Tuning a nanobody against a Brassicales S-protein homolog

An arginine on one strand of the target, an S-protein homolog from Brassicales, meets acidic side chains from CDR1, CDR2 and CDR3 of the starting nanobody. Around it lies a mixture of charged and nonpolar residues. Every structure and effect described here comes from computation, and none has been confirmed by experiment.

Target sequence: SILLLRRFNVEISNGLEGNKILQVTCSEKGVSTGVQFLDFNSSFLVKFRIYPKTLIWCNLWKGPNCVHHVKFNAFVGNEKFIHDVCGSRKPDVCFWQAREDGVYVRNNPTGAFKFMYKWDIN

Starting nanobody: QVKLEESGGGLVQAGGSLRLSCAASGSTSNLWDMGWFRQAPGKEREFVADIIWDNGRTYYADSVKGRFTIYRDNYKNTVYLQMNSLKPEDTAVYYCNAEEDDSTDPYWGQGTQVTVSS

Numbering runs sequentially along each chain and follows no antibody scheme. The arginine in question is target R49, paired with binder D33, D50 and E99. Each candidate makes one or two swaps in the current lead, the best nanobody so far.

The Y59E variant is predicted to bind about as strongly as the start, which remains the lead. In CDR2, the glutamate still rests against target Y51 and gains a salt bridge to target K29, but it also approaches the like charge of target E28. These effects may cancel, along with contacts gained and lost elsewhere.

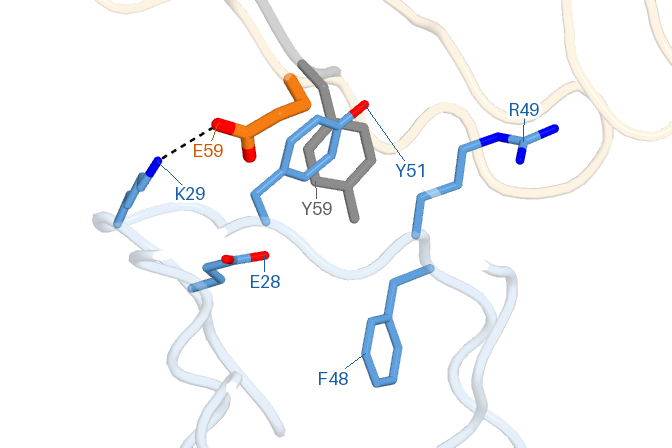
Y59E, with the old side chain in gray, the new one in orange, and target E28, K29 and Y51 in blue. Throughout, dashed lines are the polar contacts of just the one model drawn; the text goes by what most predictions agree on, which may be fewer bonds.

Following D54Y, the modelled complex is less stable. The CDR2 aspartate lies against target K47 and forms a salt bridge with it, whereas the tyrosine variant cannot be placed reliably. Losing the charge that matches this lysine is a likely cause, though added bulk may contribute.

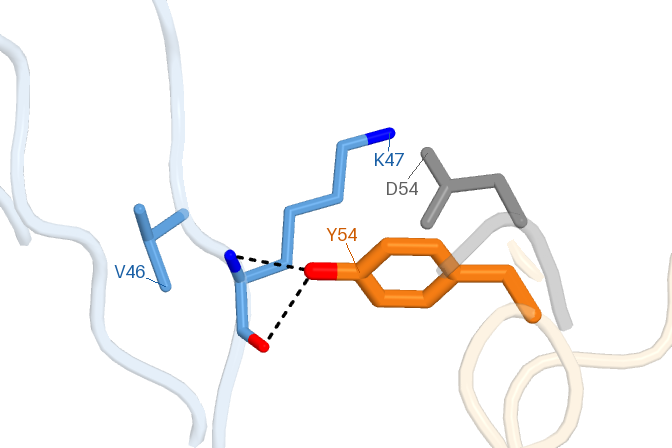
D54Y beside target V46 and K47.

The thing to know about W32F/E100S is that it weakens the predicted interaction. In CDR1, W32 spans target R7, K47 and R49, and the smaller phenylalanine no longer reaches R49. In CDR3, serine keeps the backbone hydrogen bond to target R7. This points toward the smaller ring, although neither swap is tested alone.

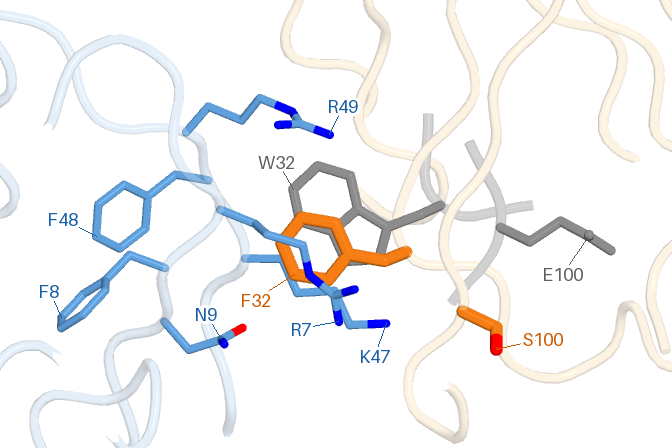
W32F/E100S with target R7, K47 and R49.

The S103Q variant is expected to bind about as well as the current lead and is not kept. This CDR3 position loses its backbone hydrogen bond to target R7, and neighboring binder T104 also loses touch with that arginine. Both contacts appear dispensable here.

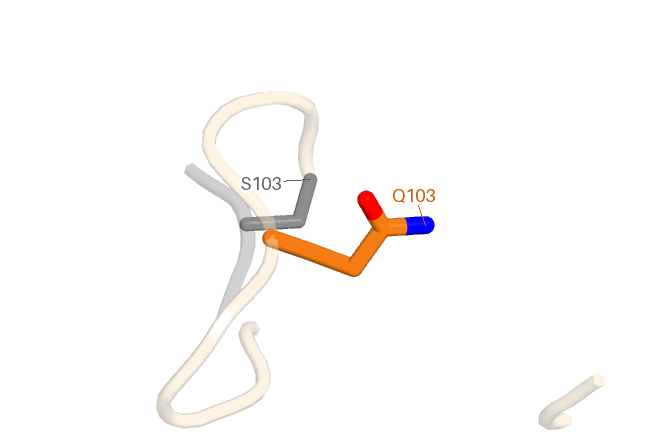
S103Q, with no target residue near enough to draw.

Following N55R/T104P, the computed complex is about equally stable, so the lead stands. In CDR2, arginine preserves the hydrogen bond to the backbone of target K47 and adds a salt bridge to target E28. The proline only grazes target R7, and binder I52 parts from target F48, so lost packing may offset the new charge pair.

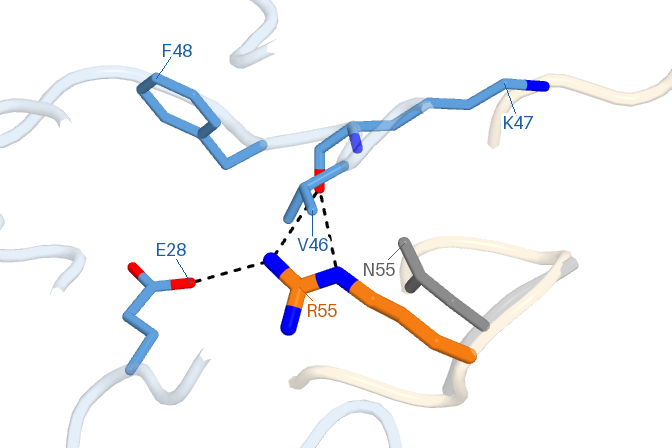
N55R among target E28, V46, K47 and F48.

R57K/D101I greatly weakens the predicted interaction. In the current lead, CDR2 R57 pairs with target E28, while CDR3 D101 pairs with target K47 and makes a backbone hydrogen bond to target R7. The variant has no dependable placement. Lysine conserves a charge and isoleucine removes one, making D101I the likelier, but unproven, cause.

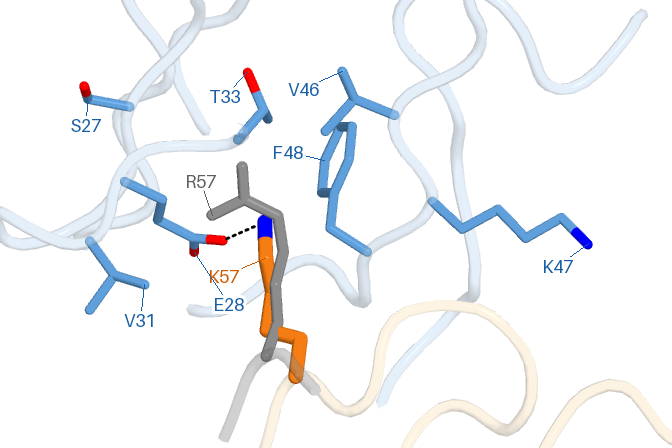
R57K near target E28, V31, V46 and F48.

The D33G/Y59R variant is predicted to bind far less strongly. It gives up the CDR1 salt bridge to target R49 and the ring that touches target Y51, and its new contacts are uncertain. Removing an acid while adding a base plausibly suits the surroundings of R49 poorly.

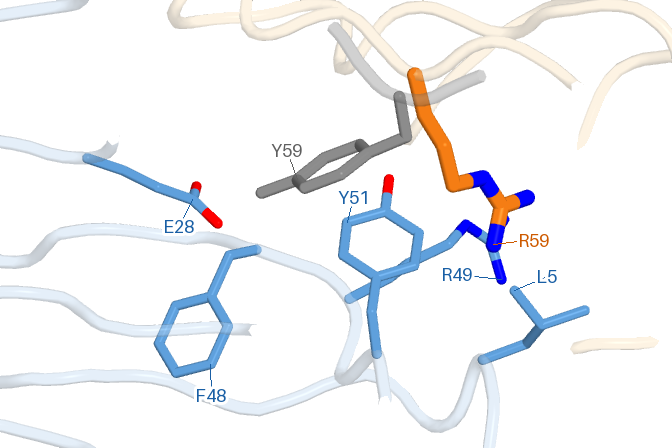
Y59R with target E28, R49 and Y51.

Following D33L/D101E, the modelled complex is less stable. Glutamate keeps the aspartate's contacts with target R7 and K47. Leucine touches target R49 but cannot balance its charge, and binder E99 also loses its salt bridge there. Poorer pairing around R49 is a reasonable explanation.

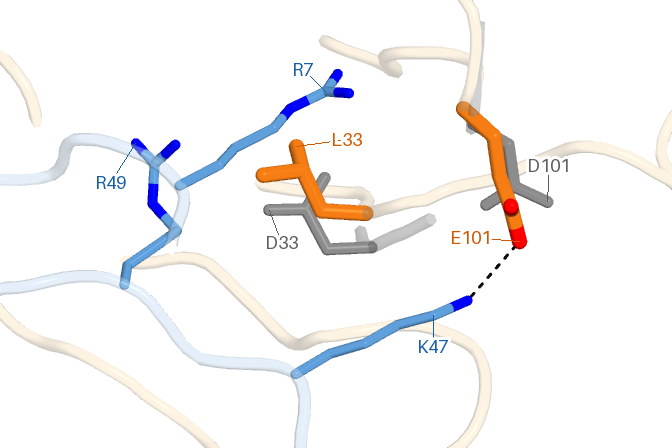
D33L/D101E facing target R7, K47 and R49.

The thing to know about D33Q/R57Y is that it strengthens the predicted interaction, and both swaps enter the current lead. Position 57 trades its salt bridge for a ring lying across target E28, V31, V46 and F48, while binder T58 gains a backbone hydrogen bond to target K29. Binder Q33 hardly reaches target R49, and E99 loses its bridge to it. Covering the largely nonpolar patch seems to outweigh those losses.

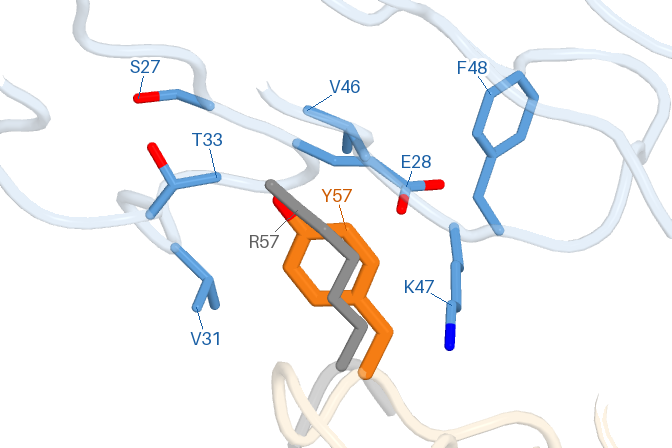
R57Y with target E28, V31, V46 and F48.

The Y57F/E99Q variant is expected to bind more strongly and becomes the current lead. Without its hydroxyl, the ring keeps its neighbors and also reaches target S27 and T33. In CDR3, glutamine turns the salt bridge to target R7 into a hydrogen bond. A better-seated ring could explain the gain, but the two swaps are not separated.

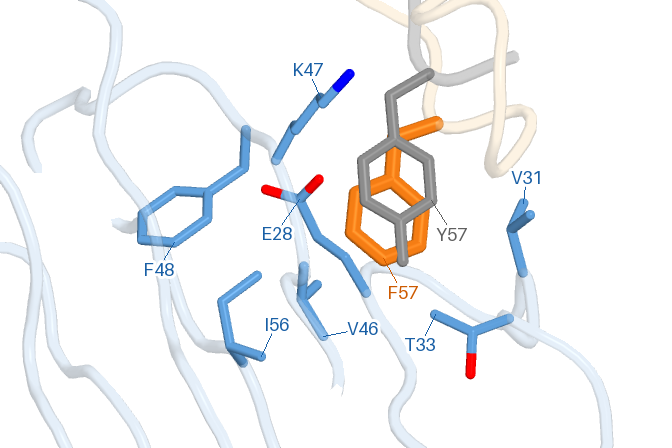
Y57F among target E28, V31, T33, V46 and F48.

Following F57W/D101R, the computed complex is far less stable, with no trustworthy arrangement of the partners. Tryptophan may be too large for the patch that phenylalanine covers, and arginine puts a positive charge where an acid paired with target K47. Either could account for the result.

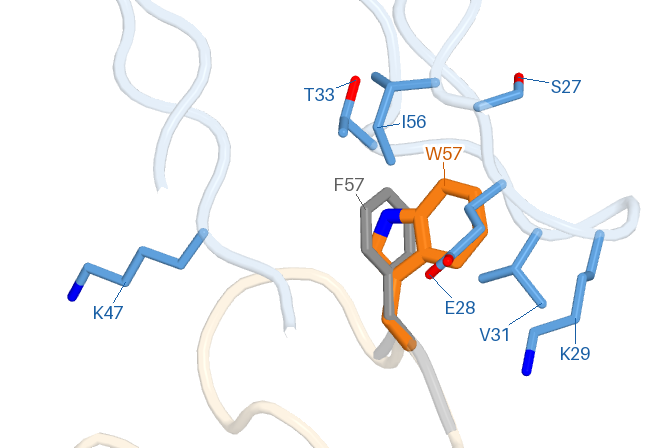
F57W laid onto the earlier design's pose, near target E28, V31, T33 and I56.

D50S/D101Q sharply weakens the predicted interaction. These swaps neutralize a CDR2 partner of target R49 and a CDR3 partner of target K47, and the binding geometry becomes uncertain. Polar side chains apparently cannot stand in for both acids at once.

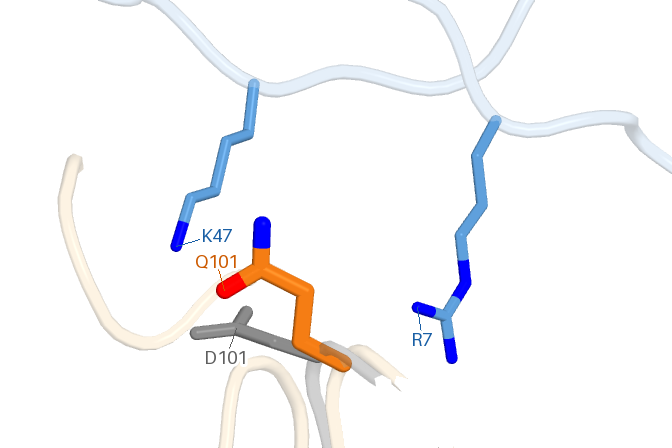
D101Q overlaid on the earlier design's pose, with target R7 and K47.

The E100K variant is predicted to bind about as strongly, leaving the lead unchanged. Both residues make a backbone hydrogen bond to target R7. A main-chain contact needs no particular side chain, which probably explains why even reversing the charge is tolerated.

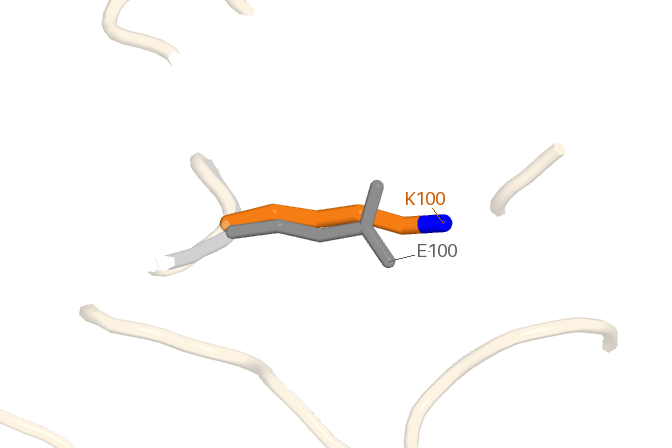
E100K, with no target residue within drawing range.

Following D50F/S103W, the modelled complex is much less stable and its arrangement is unresolved. Phenylalanine removes an acid paired with target R49, while tryptophan replaces a serine that only brushes target R7 in this lead. The earlier tolerance of S103Q casts suspicion on D50F, though a tryptophan could cause crowding of its own.

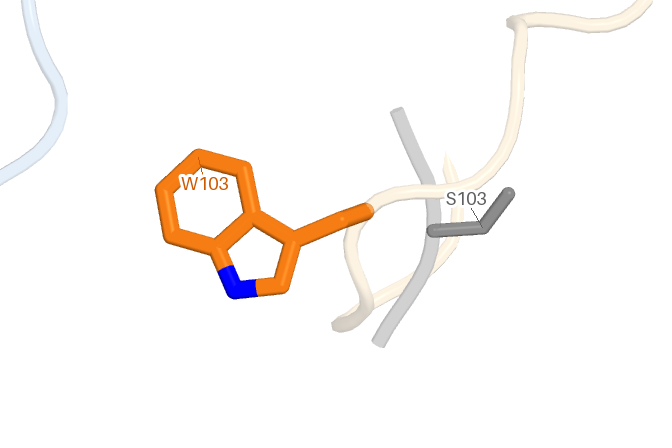
S103W set on the earlier design's pose, with no target residue close enough to show.

The thing to know about F57R/E100S is that it greatly weakens the computed interaction. Arginine regains the salt bridge to target E28 but abandons the broad packing, and binder T58 and Q99 lose their hydrogen bonds to the target. Serine keeps the backbone bond to target R7. Since position 100 also tolerates lysine, the missing ring is the probable cause.

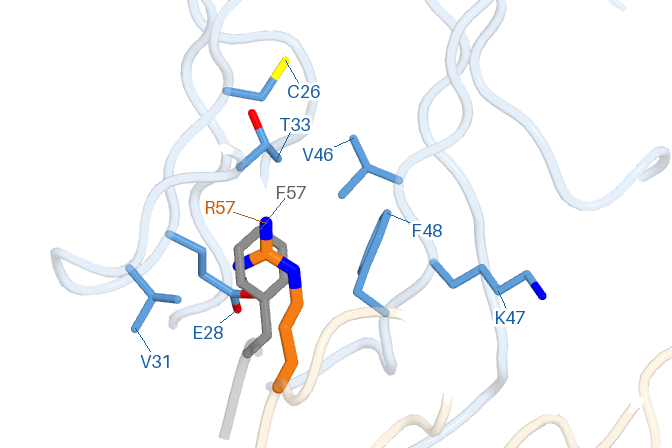
F57R beside target E28, V31, V46 and F48.

The Y59F variant is predicted to bind far less strongly. In the current lead, tyrosine hydrogen bonds to target E28 and the backbone of target R49. Phenylalanine still lies against both and against target Y51, but makes neither bond, so this single swap isolates the hydroxyl. The starting design lacks these bonds, which may be why it tolerates Y59E.

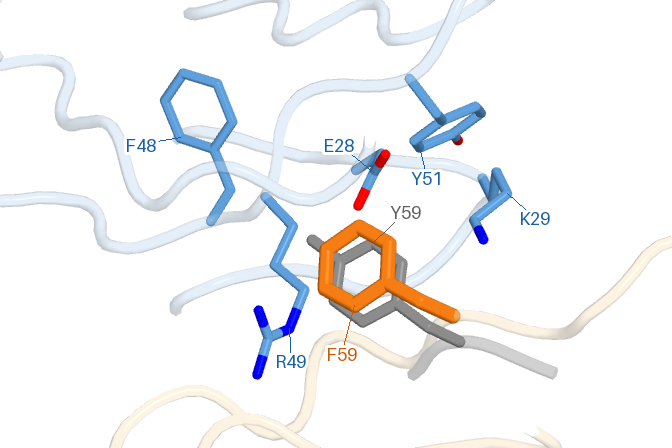
Y59F with target E28, F48, R49 and Y51.

Following Q33D, the modelled complex is more stable, and the swap is carried forward. Restoring aspartate turns a glancing contact with target R49 into a salt bridge, and binder T104 again meets target R7. This suggests that D33Q/R57Y succeeded despite its glutamine: a costly swap can travel with a helpful one.

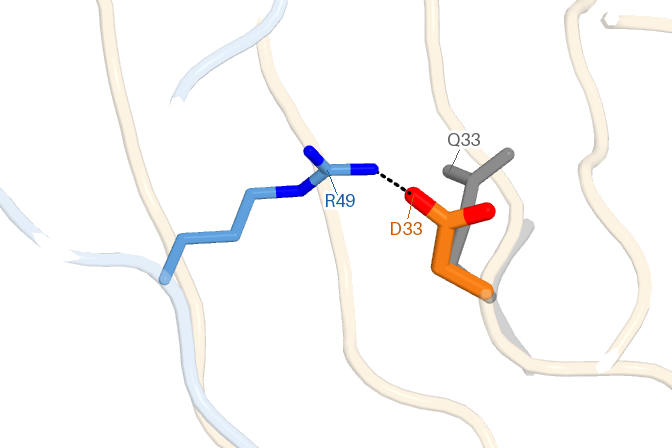
Q33D facing target R49.

F57E/D101G severely weakens the predicted interaction and is not kept. Glutamate brings a charge to the nonpolar patch, near the like charge of target E28, and glycine removes a partner of target K47. With no reliable structure for the variant, both explanations remain inferences.

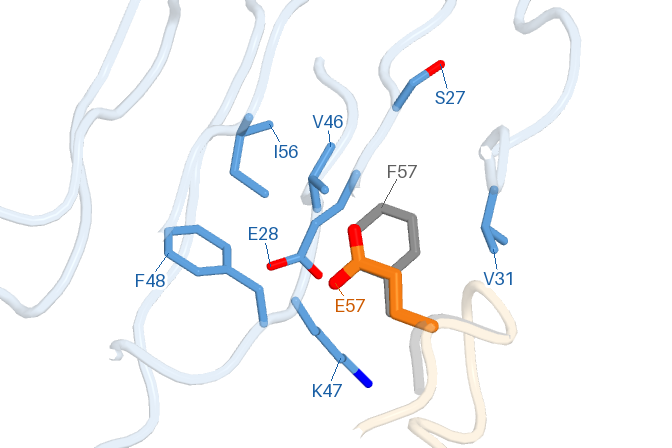
F57E laid onto the earlier design's pose, near target E28, V31, V46 and F48.

The best design is the lead produced by Q33D. It differs from the start only by R57F/E99Q, yet its predicted interaction is far better and its interface is modelled with confidence.

Final nanobody: QVKLEESGGGLVQAGGSLRLSCAASGSTSNLWDMGWFRQAPGKEREFVADIIWDNGFTYYADSVKGRFTIYRDNYKNTVYLQMNSLKPEDTAVYYCNAQEDDSTDPYWGQGTQVTVSS

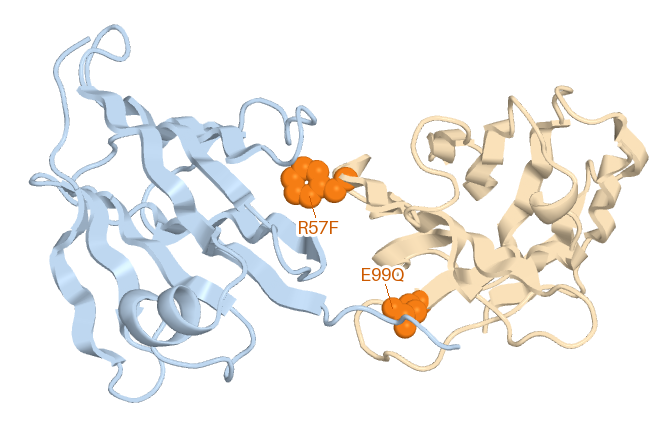
The whole final complex, with the target in pale blue, the binder in pale orange and the side chains that differ from the start as orange spheres.

The predictions favor a binder that combines nonpolar packing with charge pairing. At binder position 57 they favor phenylalanine over the patch formed by target V31, V46 and F48. With that ring in place, position 59 needs tyrosine, whose hydroxyl reaches target E28 and the backbone of R49. Tryptophan appears preferable at position 32, where it lies along the target's basic side chains.

They also favor aspartates at binder positions 33 and 50 for target R49, and at 54 and 101 for target K47. Single swaps support 33 and 54, while the case for 50 and 101 rests on paired swaps. Position 99 can be a neutral glutamine, which hydrogen bonds to target R49 in the final model, and positions 55, 100, 103 and 104 accept some variation. The things to avoid are stripping those aspartates, putting a charge at 57, and removing the hydroxyl at 59.